# Substitutions in a minibinder against glycine cleavage system H protein

The target is glycine cleavage system H protein from unclassified Acidobacteriota.

Target sequence: MSNPSDLKYTQTHEWIRVEGTKGTVGITDFAQHELGDIVFVEAPAPGTSLSAGSPMGSVESVKAVSEVNAPLSGAVAEVNPELADHPELLNQDPYGKGWILKMTLSDPGALGGLMDAAAYEKYVAEVTH

Starting binder sequence: GYELLREIERFLRAVRRGEAPNPKRQKSRAFKRVRHARVSERLRERLREILIEVYGILKAQAQ

Structure prediction before any mutation:
């Protein structure tokens, strides 16, 4: 699955789609492949403050538990209600229905510090070889 | 501790018999309960093993 060009990416394999001062966050296709079958997703409650690069939640697969880091600073606006019953959406549609949370950004200009799709693809190629 | 283990063991047995209502929902909620339970790490690992077996059964049934 190709990495959408309208997203920005982190070194810990989170993506964010930014629309004005709002962002939608999930994990990349690479990350869900590395994790395997996802059985539980924990996300912070709406209103929680997020700090860029710091853990905001976790993803549990059949083989591992991994922290999910906030791509940018801000506050949680919404958590994907489908994930309580359908955590496998992160495997099946990581860039669409598998979104984890939506947030309001406190510093949208920090987006420039994240990787675009081309940089992320190069990064993934370097860390897997 | 022991009450959570008995609950999770009953859930596994119900899933094995095909008698668990809403088993995918119960599985997801059980993983959350186990992750946040105030139990020893040894017991948490045992509970997780049981829930992974539940997941495997449910995955096989969906195919």
């Amino acid at each position: 699955m190709s990495n959408p060009s309208d997203l920005k990416y982190t070194q810990t394999h989170e993506w964010i789609r930014v629309e004005g001062t709002k962002g939608t966050v999930g994990i990349t296709d690479f990350a869900q492949h590395e994790l395997g079958d996802i059985v539980f997703v924990e996300a912070p409650a709406p209103g929680t403050s997020l700090s860029a690069g710091s853990p905001m939640g976790s993803v549990e697969s059949v083989k591992a538990v991994s922290e999910v880091n906030a791509p940018l600073s801000g506050a949680v606006a919404e958590v994907n209600p489908e994930l309580a019953d359908h955590p496998e959406l992160l495997n099946q549609d990581p860039y669409g229905k598998g979104w984890i949370l939506k947030m309001t950004l406190s510093d949208p200009g920090a987006l420039g510090g994240l990787m675009d799709a081309a940089a992320y693809e190069k990064y993934v190629a370097e860390v897997t070889h | 501790g022991y009450e959570l283990l008995r609950e999770i063991e009953r859930f596994l047995r119900a899933v094995r018999r095909g008698e668990a209502p809403n088993p995918k929902r119960q599985k997801s909620r059980a993983f959350k309960r186990v992750r946040h339970a105030r139990v020893s790490e040894r017991l948490r690992e045992r509970l997780r093993e049981i829930l992974i077996e539940v997941y495997g059964i449910l995955k096989a049934q969906a195919q």

All structures and binding outcomes here are computed predictions, not measurements.

## 1. R25Q/R48M

In the starting binder, R25 on helix 2 rests against target D85. R48 on helix 3 forms a salt bridge with target E60 and a hydrogen bond to the backbone of S61. With R25Q/R48M, the predicted hold on the target loosens sharply.

The binder can no longer be placed reliably. Both substitutions remove positive charge beside an acidic target residue, a likely cause, though their effects cannot be separated.

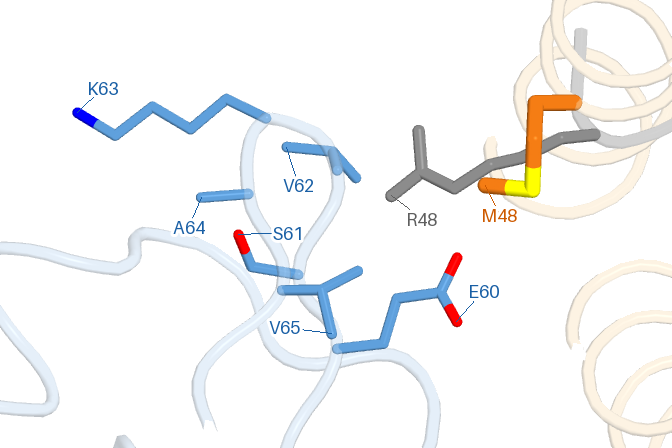
R48M near target E60, S61 and V62, with the old side chain gray, the new one orange and target residues blue. Each close-up shows one of several predicted models, with close polar atoms joined by dashes; the text goes by what most predictions agree on, which may be fewer bonds.

## 2. K24R/A30L

On binder helix 2, K24 only grazes target E88, and A30 makes no lasting contact. Introduce K24R/A30L and what you get is a predicted improvement in binding.

R24 lies against target D85, and binder H36 settles against E42, while L30 stays off the target. Arginine's broad, charged tip may suit this acidic loop, but leucine could also help by stabilizing the helix. Both substitutions carry forward in the new running best.

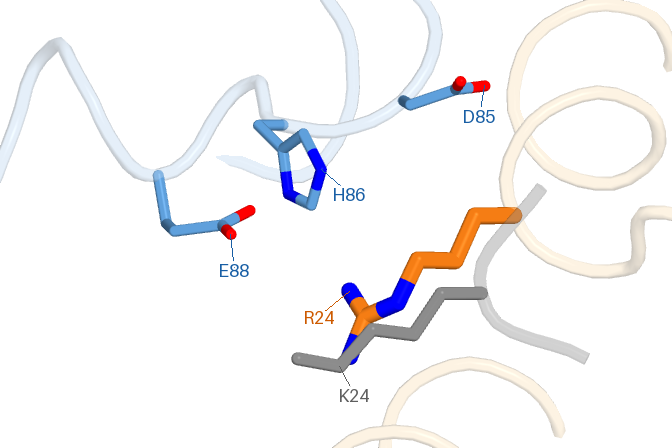
K24R beside target D85, H86 and E88.

## 3. K59G

Binder K59, on helix 3, makes a salt bridge with target D37. It would seem that K59G leaves predicted affinity lower than in the running best.

Glycine offers no replacement contact, and binder R35 and H36 lose their packing against target V65 and E42. The missing charge pair may be responsible, as may glycine's tendency to destabilize helices.

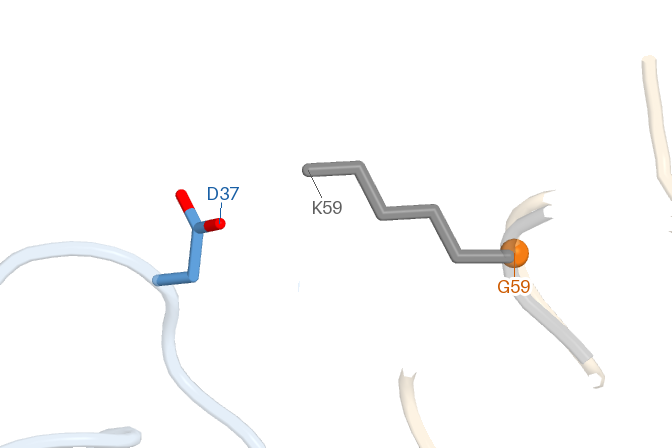
K59G opposite target D37.

## 4. K27S/S28I

On binder helix 2, K27 and S28 hydrogen-bond to the target backbone at V39 and A84, respectively. With K27S/S28I, the modelled grip on the target loosens.

Both bonds disappear. S27 falls out of contact, while I28 leans on target D85 and P87. Binder R35 picks up F40, but R24 leaves D85, and F31 and R48 fit less closely against E60. Serine is probably too short to reach, and isoleucine's side chain cannot hydrogen-bond.

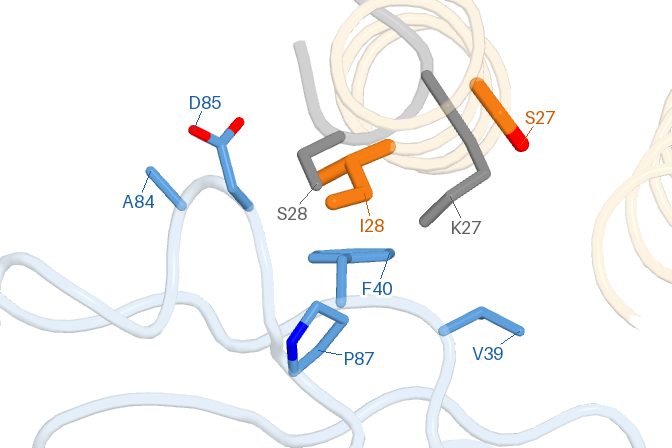
K27S/S28I among target V39, F40, A84, D85 and P87.

## 5. R24Y/R25F

Both binder arginines touch target D85, and in the running best R25 also forms a salt bridge with it and contacts A84. Introduce R24Y/R25F and the prediction is a decline in binding.

Y24 stays against D85, but F25 loses touch with the target. Binder Y55 moves from D37 and V62 toward P87 and E88, suggesting that the binder shifts when neutral rings replace these charges.

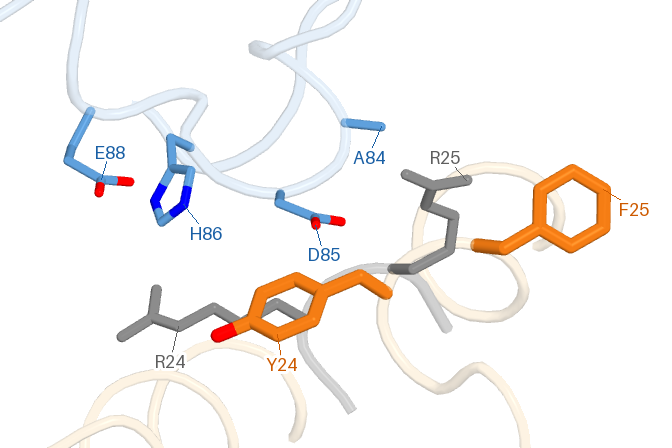
R24Y/R25F beside target A84, D85, H86 and E88.

## 6. R24Y

This design changes only binder R24, which sits against target D85. It would seem that R24Y alone leaves computed affinity below the running best.

Tyrosine keeps the D85 contact, although binder H36 loses its packing against target E42. Touching the acidic loop is apparently not enough, and a positive charge probably matters here.

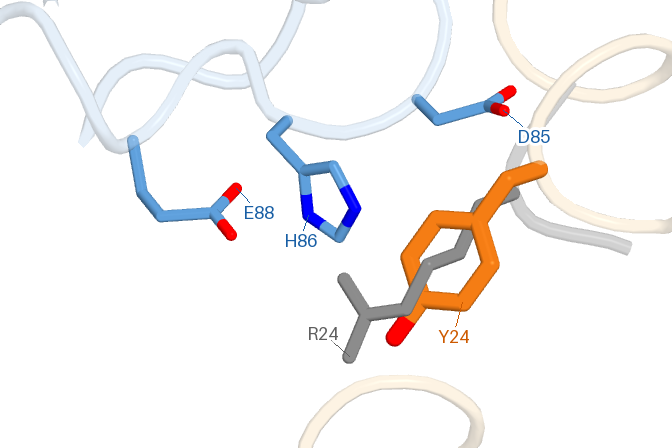
R24Y near target D85, H86 and E88.

## 7. I52T

Binder I52, on helix 3, makes a hydrophobic contact with target V62. With I52T, the binder's predicted hold becomes far weaker.

No dependable bound arrangement emerges. Threonine is branched like isoleucine but smaller and polar, so it likely covers V62 poorly and puts a hydroxyl in nonpolar surroundings.

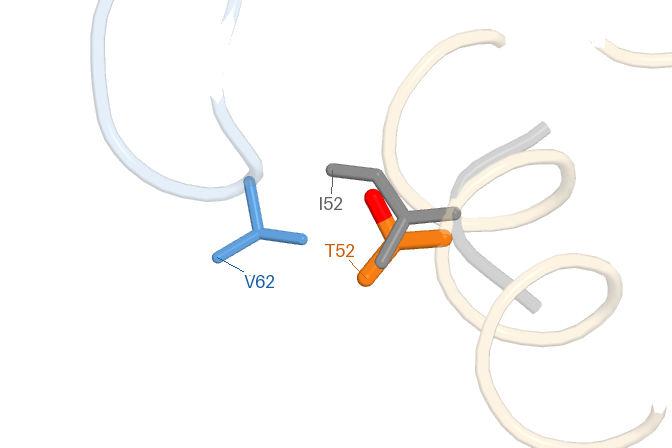
I52T facing target V62.

## 8. R35H/Y55F

Binder R35, on helix 2, touches target V65. Y55, on helix 3, lies across D37, V39 and V62 and hydrogen-bonds to D37. Introduce R35H/Y55F and what you get is a decline in modelled binding.

F55 keeps the packing but lacks the hydrogen bond. H35 meets F40 instead of V65, and binder R24 slips off D85. The lost hydroxyl or the shorter, largely neutral histidine could account for the decline.

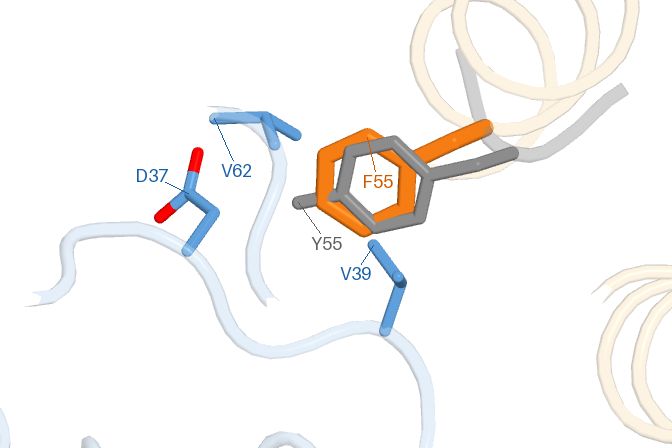
Y55F against target D37, V39 and V62.

## 9. R16E

Binder R16, on helix 1, has no persistent contact with the target. It would seem that R16E leaves predicted affinity higher.

E16 also stays clear of the target, while binder K32 gains a contact with E42. The contacts do not readily explain the gain, which may arise indirectly through the binder's own charge balance. R16E joins the running best.

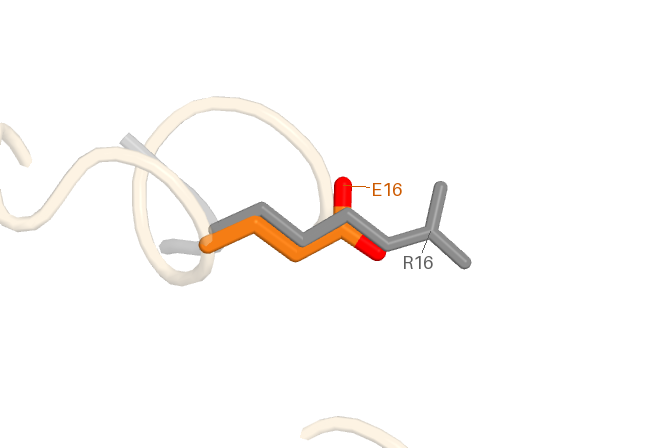
R16E, with no target residue close enough to be drawn.

## 10. R25K/S28I

Binder R25 touches target A84 and pairs with the charge of D85, while S28 hydrogen-bonds to the A84 backbone. With R25K/S28I, the computed hold on the target loosens greatly.

K25 merely brushes D85, and I28 again sits against D85 and P87. Binder R24 loses D85 and H86, and K27 loses its bond to V39. Keeping a positive charge at 25 does not preserve this patch, perhaps because the bulkier I28 displaces its neighbours, though neither substitution is tested alone.

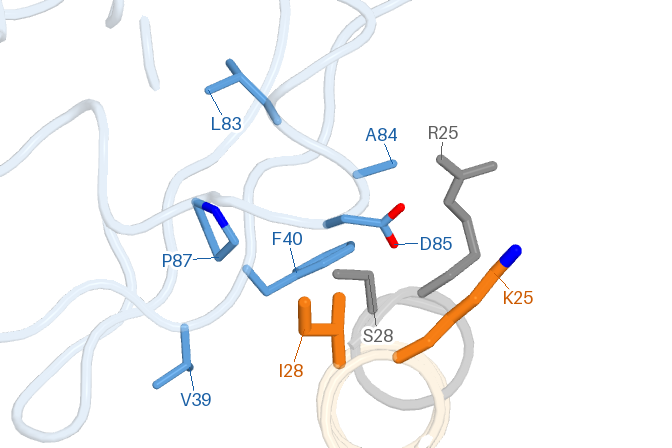
R25K/S28I near target A84, D85 and P87.

## 11. R25N/R48H

Binder R25 holds its salt bridge to target D85. R48 pairs with E60 and, in the running best, hydrogen-bonds to the backbone of both S61 and V62. Introduce R25N/R48H and what you get is a steep decline in predicted binding.

The model finds no convincing way to seat the binder. Both replacements can hydrogen-bond, but they probably lack the reach and charge these sites call for.

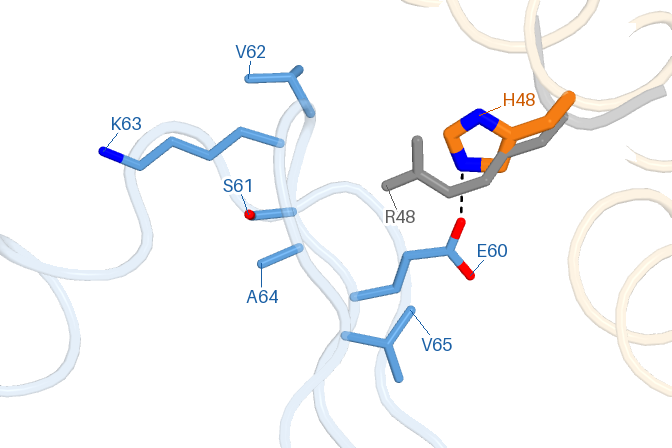
R48H beside target E60, S61 and V62.

## 12. R24E/R48A

Binder R24 now rests on target D85 and H86 and forms a salt bridge with E88, while R48 engages E60 and the adjacent backbone. It would seem that R24E/R48A leaves expected affinity far lower.

The binder's placement is again uncertain. Glutamate would likely repel D85 and E88, and alanine cannot supply the polar bonds of R48. Either might be enough to disrupt the interface.

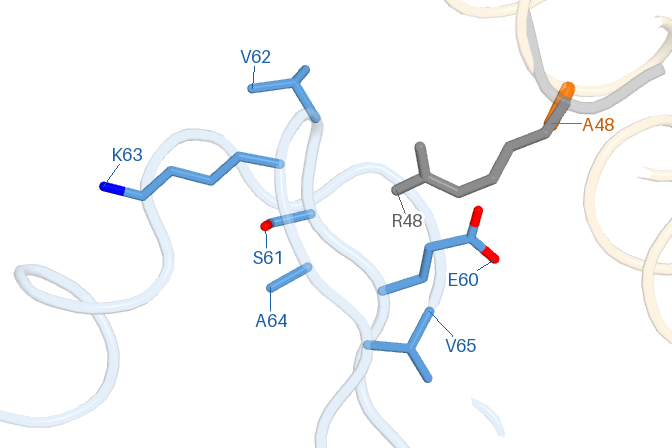
R48A near target E60, S61 and V62.

## 13. F31W/Y55F

Binder F31, on helix 2, nestles against target V39, F40 and E60. Y55 covers D37, V39 and V62, with a hydrogen bond to D37. With F31W/Y55F, the modelled hold slackens drastically.

No trustworthy complex results. Since F55 still allowed a bound arrangement in design 8, suspicion falls on tryptophan being too large for position 31, although the pairing leaves this unproven.

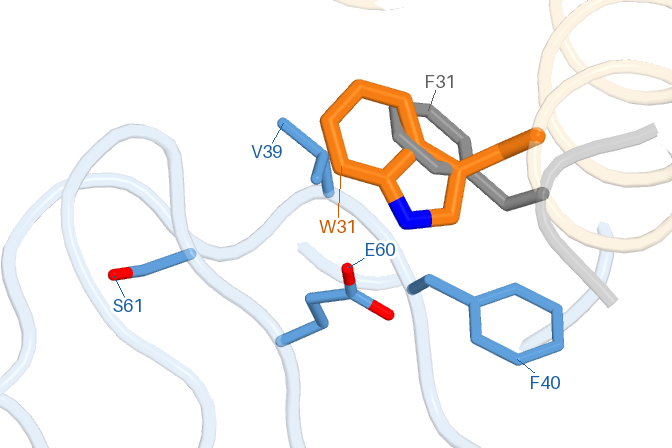
F31W among target V39, F40, E60 and S61.

## 14. R24I

Binder R24 contacts target D85 and H86 and pairs with E88. Introduce R24I and the computed result is a large decline in binding.

I24 keeps only D85. Elsewhere, binder R25 leaves A84, K32 leaves E42, and R48 loses its bond to the V62 backbone. Together with R24Y, this suggests that the site prefers a long, positive side chain to a neutral one.

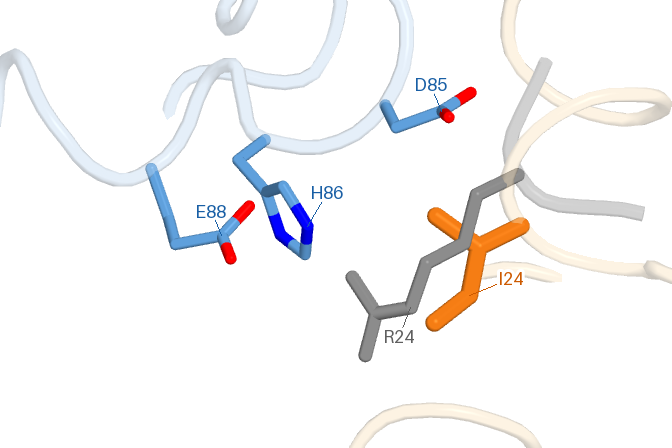
R24I beside target D85, H86 and E88.

## 15. Y55W/G56Y

Binder Y55 spans target D37, V39 and V62 and hydrogen-bonds to D37. Its helix 3 neighbour G56 has no stable contact. It would seem that Y55W/G56Y leaves predicted affinity much higher.

W55 covers the same residues without the hydrogen bond, and Y56 lightly touches V62. Binder K59 loses its salt bridge to D37, and F31 and R48 lose packing against E60, so the contacts alone do not explain the gain. Larger rings may shield the valines better, and replacing glycine may steady the helix. Both substitutions enter the running best.

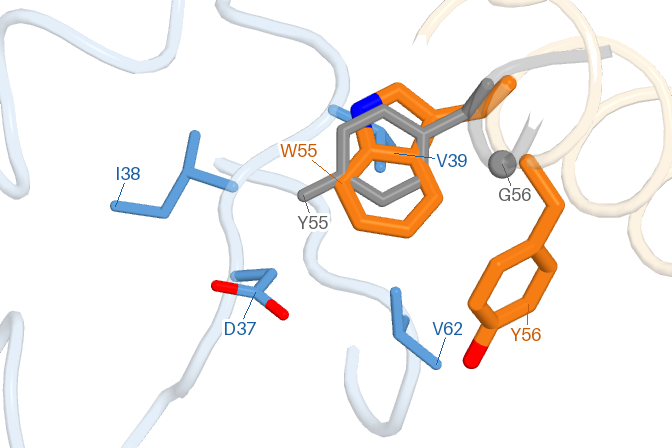
Y55W/G56Y near target D37, I38, V39 and V62.

## 16. R35K/W55F

In the running best, binder R35 forms a salt bridge with target E60 and touches V65, while W55 lies over D37, V39 and V62. With R35K/W55F, the predicted hold is essentially unchanged.

K35 pairs with E42 instead and hydrogen-bonds to target S58, and F55 retains the ring's contacts. Binder Y56 moves onto V62 and K59 regains D37, while S28 loses F40 and R48 its bond to V62. These exchanges may balance out, suggesting that tryptophan is not essential here. Neither substitution is kept.

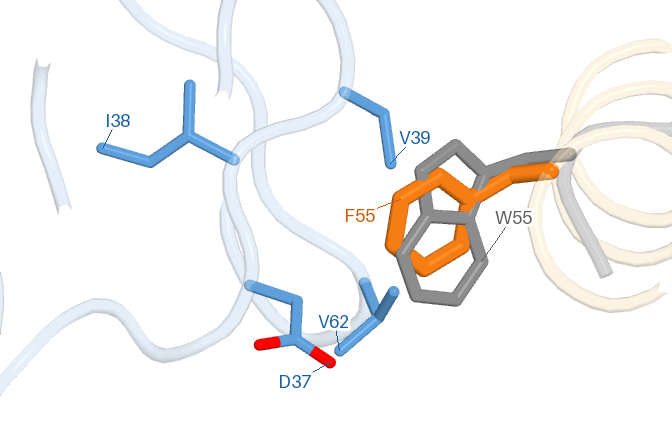
W55F against target D37, I38, V39 and V62.

## What this target wants from a binder

The best design overall is design 15, which carries R16E, K24R, A30L, Y55W and G56Y and is predicted to bind far better than the start.

Final binder sequence: GYELLREIERFLRAVERGEAPNPRRQKSRLFKRVRHARVSERLRERLREILIEVWYILKAQAQ

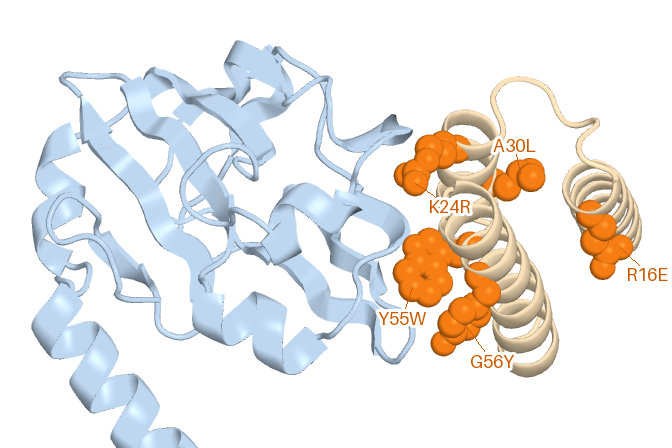
The final complex, with the target pale blue, the binder pale orange and side chains that differ from the start as orange spheres.

The predictions favor a hydrophobic centre on binder helices 2 and 3: F31 against target V39 and F40, I52 against V62, and an aromatic ring at 55 over D37, V39 and V62. Tryptophan at 55 with tyrosine at 56 does well, even without a hydrogen bond to D37.

Around that centre, they favor long, positive side chains facing the target's acids: R24 at D85 and E88, R25 at D85, and R48 at E60 and the S61–V62 backbone. Position 35 appears to accept arginine or lysine. Binder K27 and the small S28 bond to the target backbone at V39 and A84, while K32 and H36 meet E42.

The clearest things to avoid, on these predictions, are tyrosine or isoleucine at 24, a small polar residue at 52 and glycine at 59. Replacing R25 or R48, or enlarging S28 or F31, also looks unfavorable, though that evidence comes only from paired substitutions.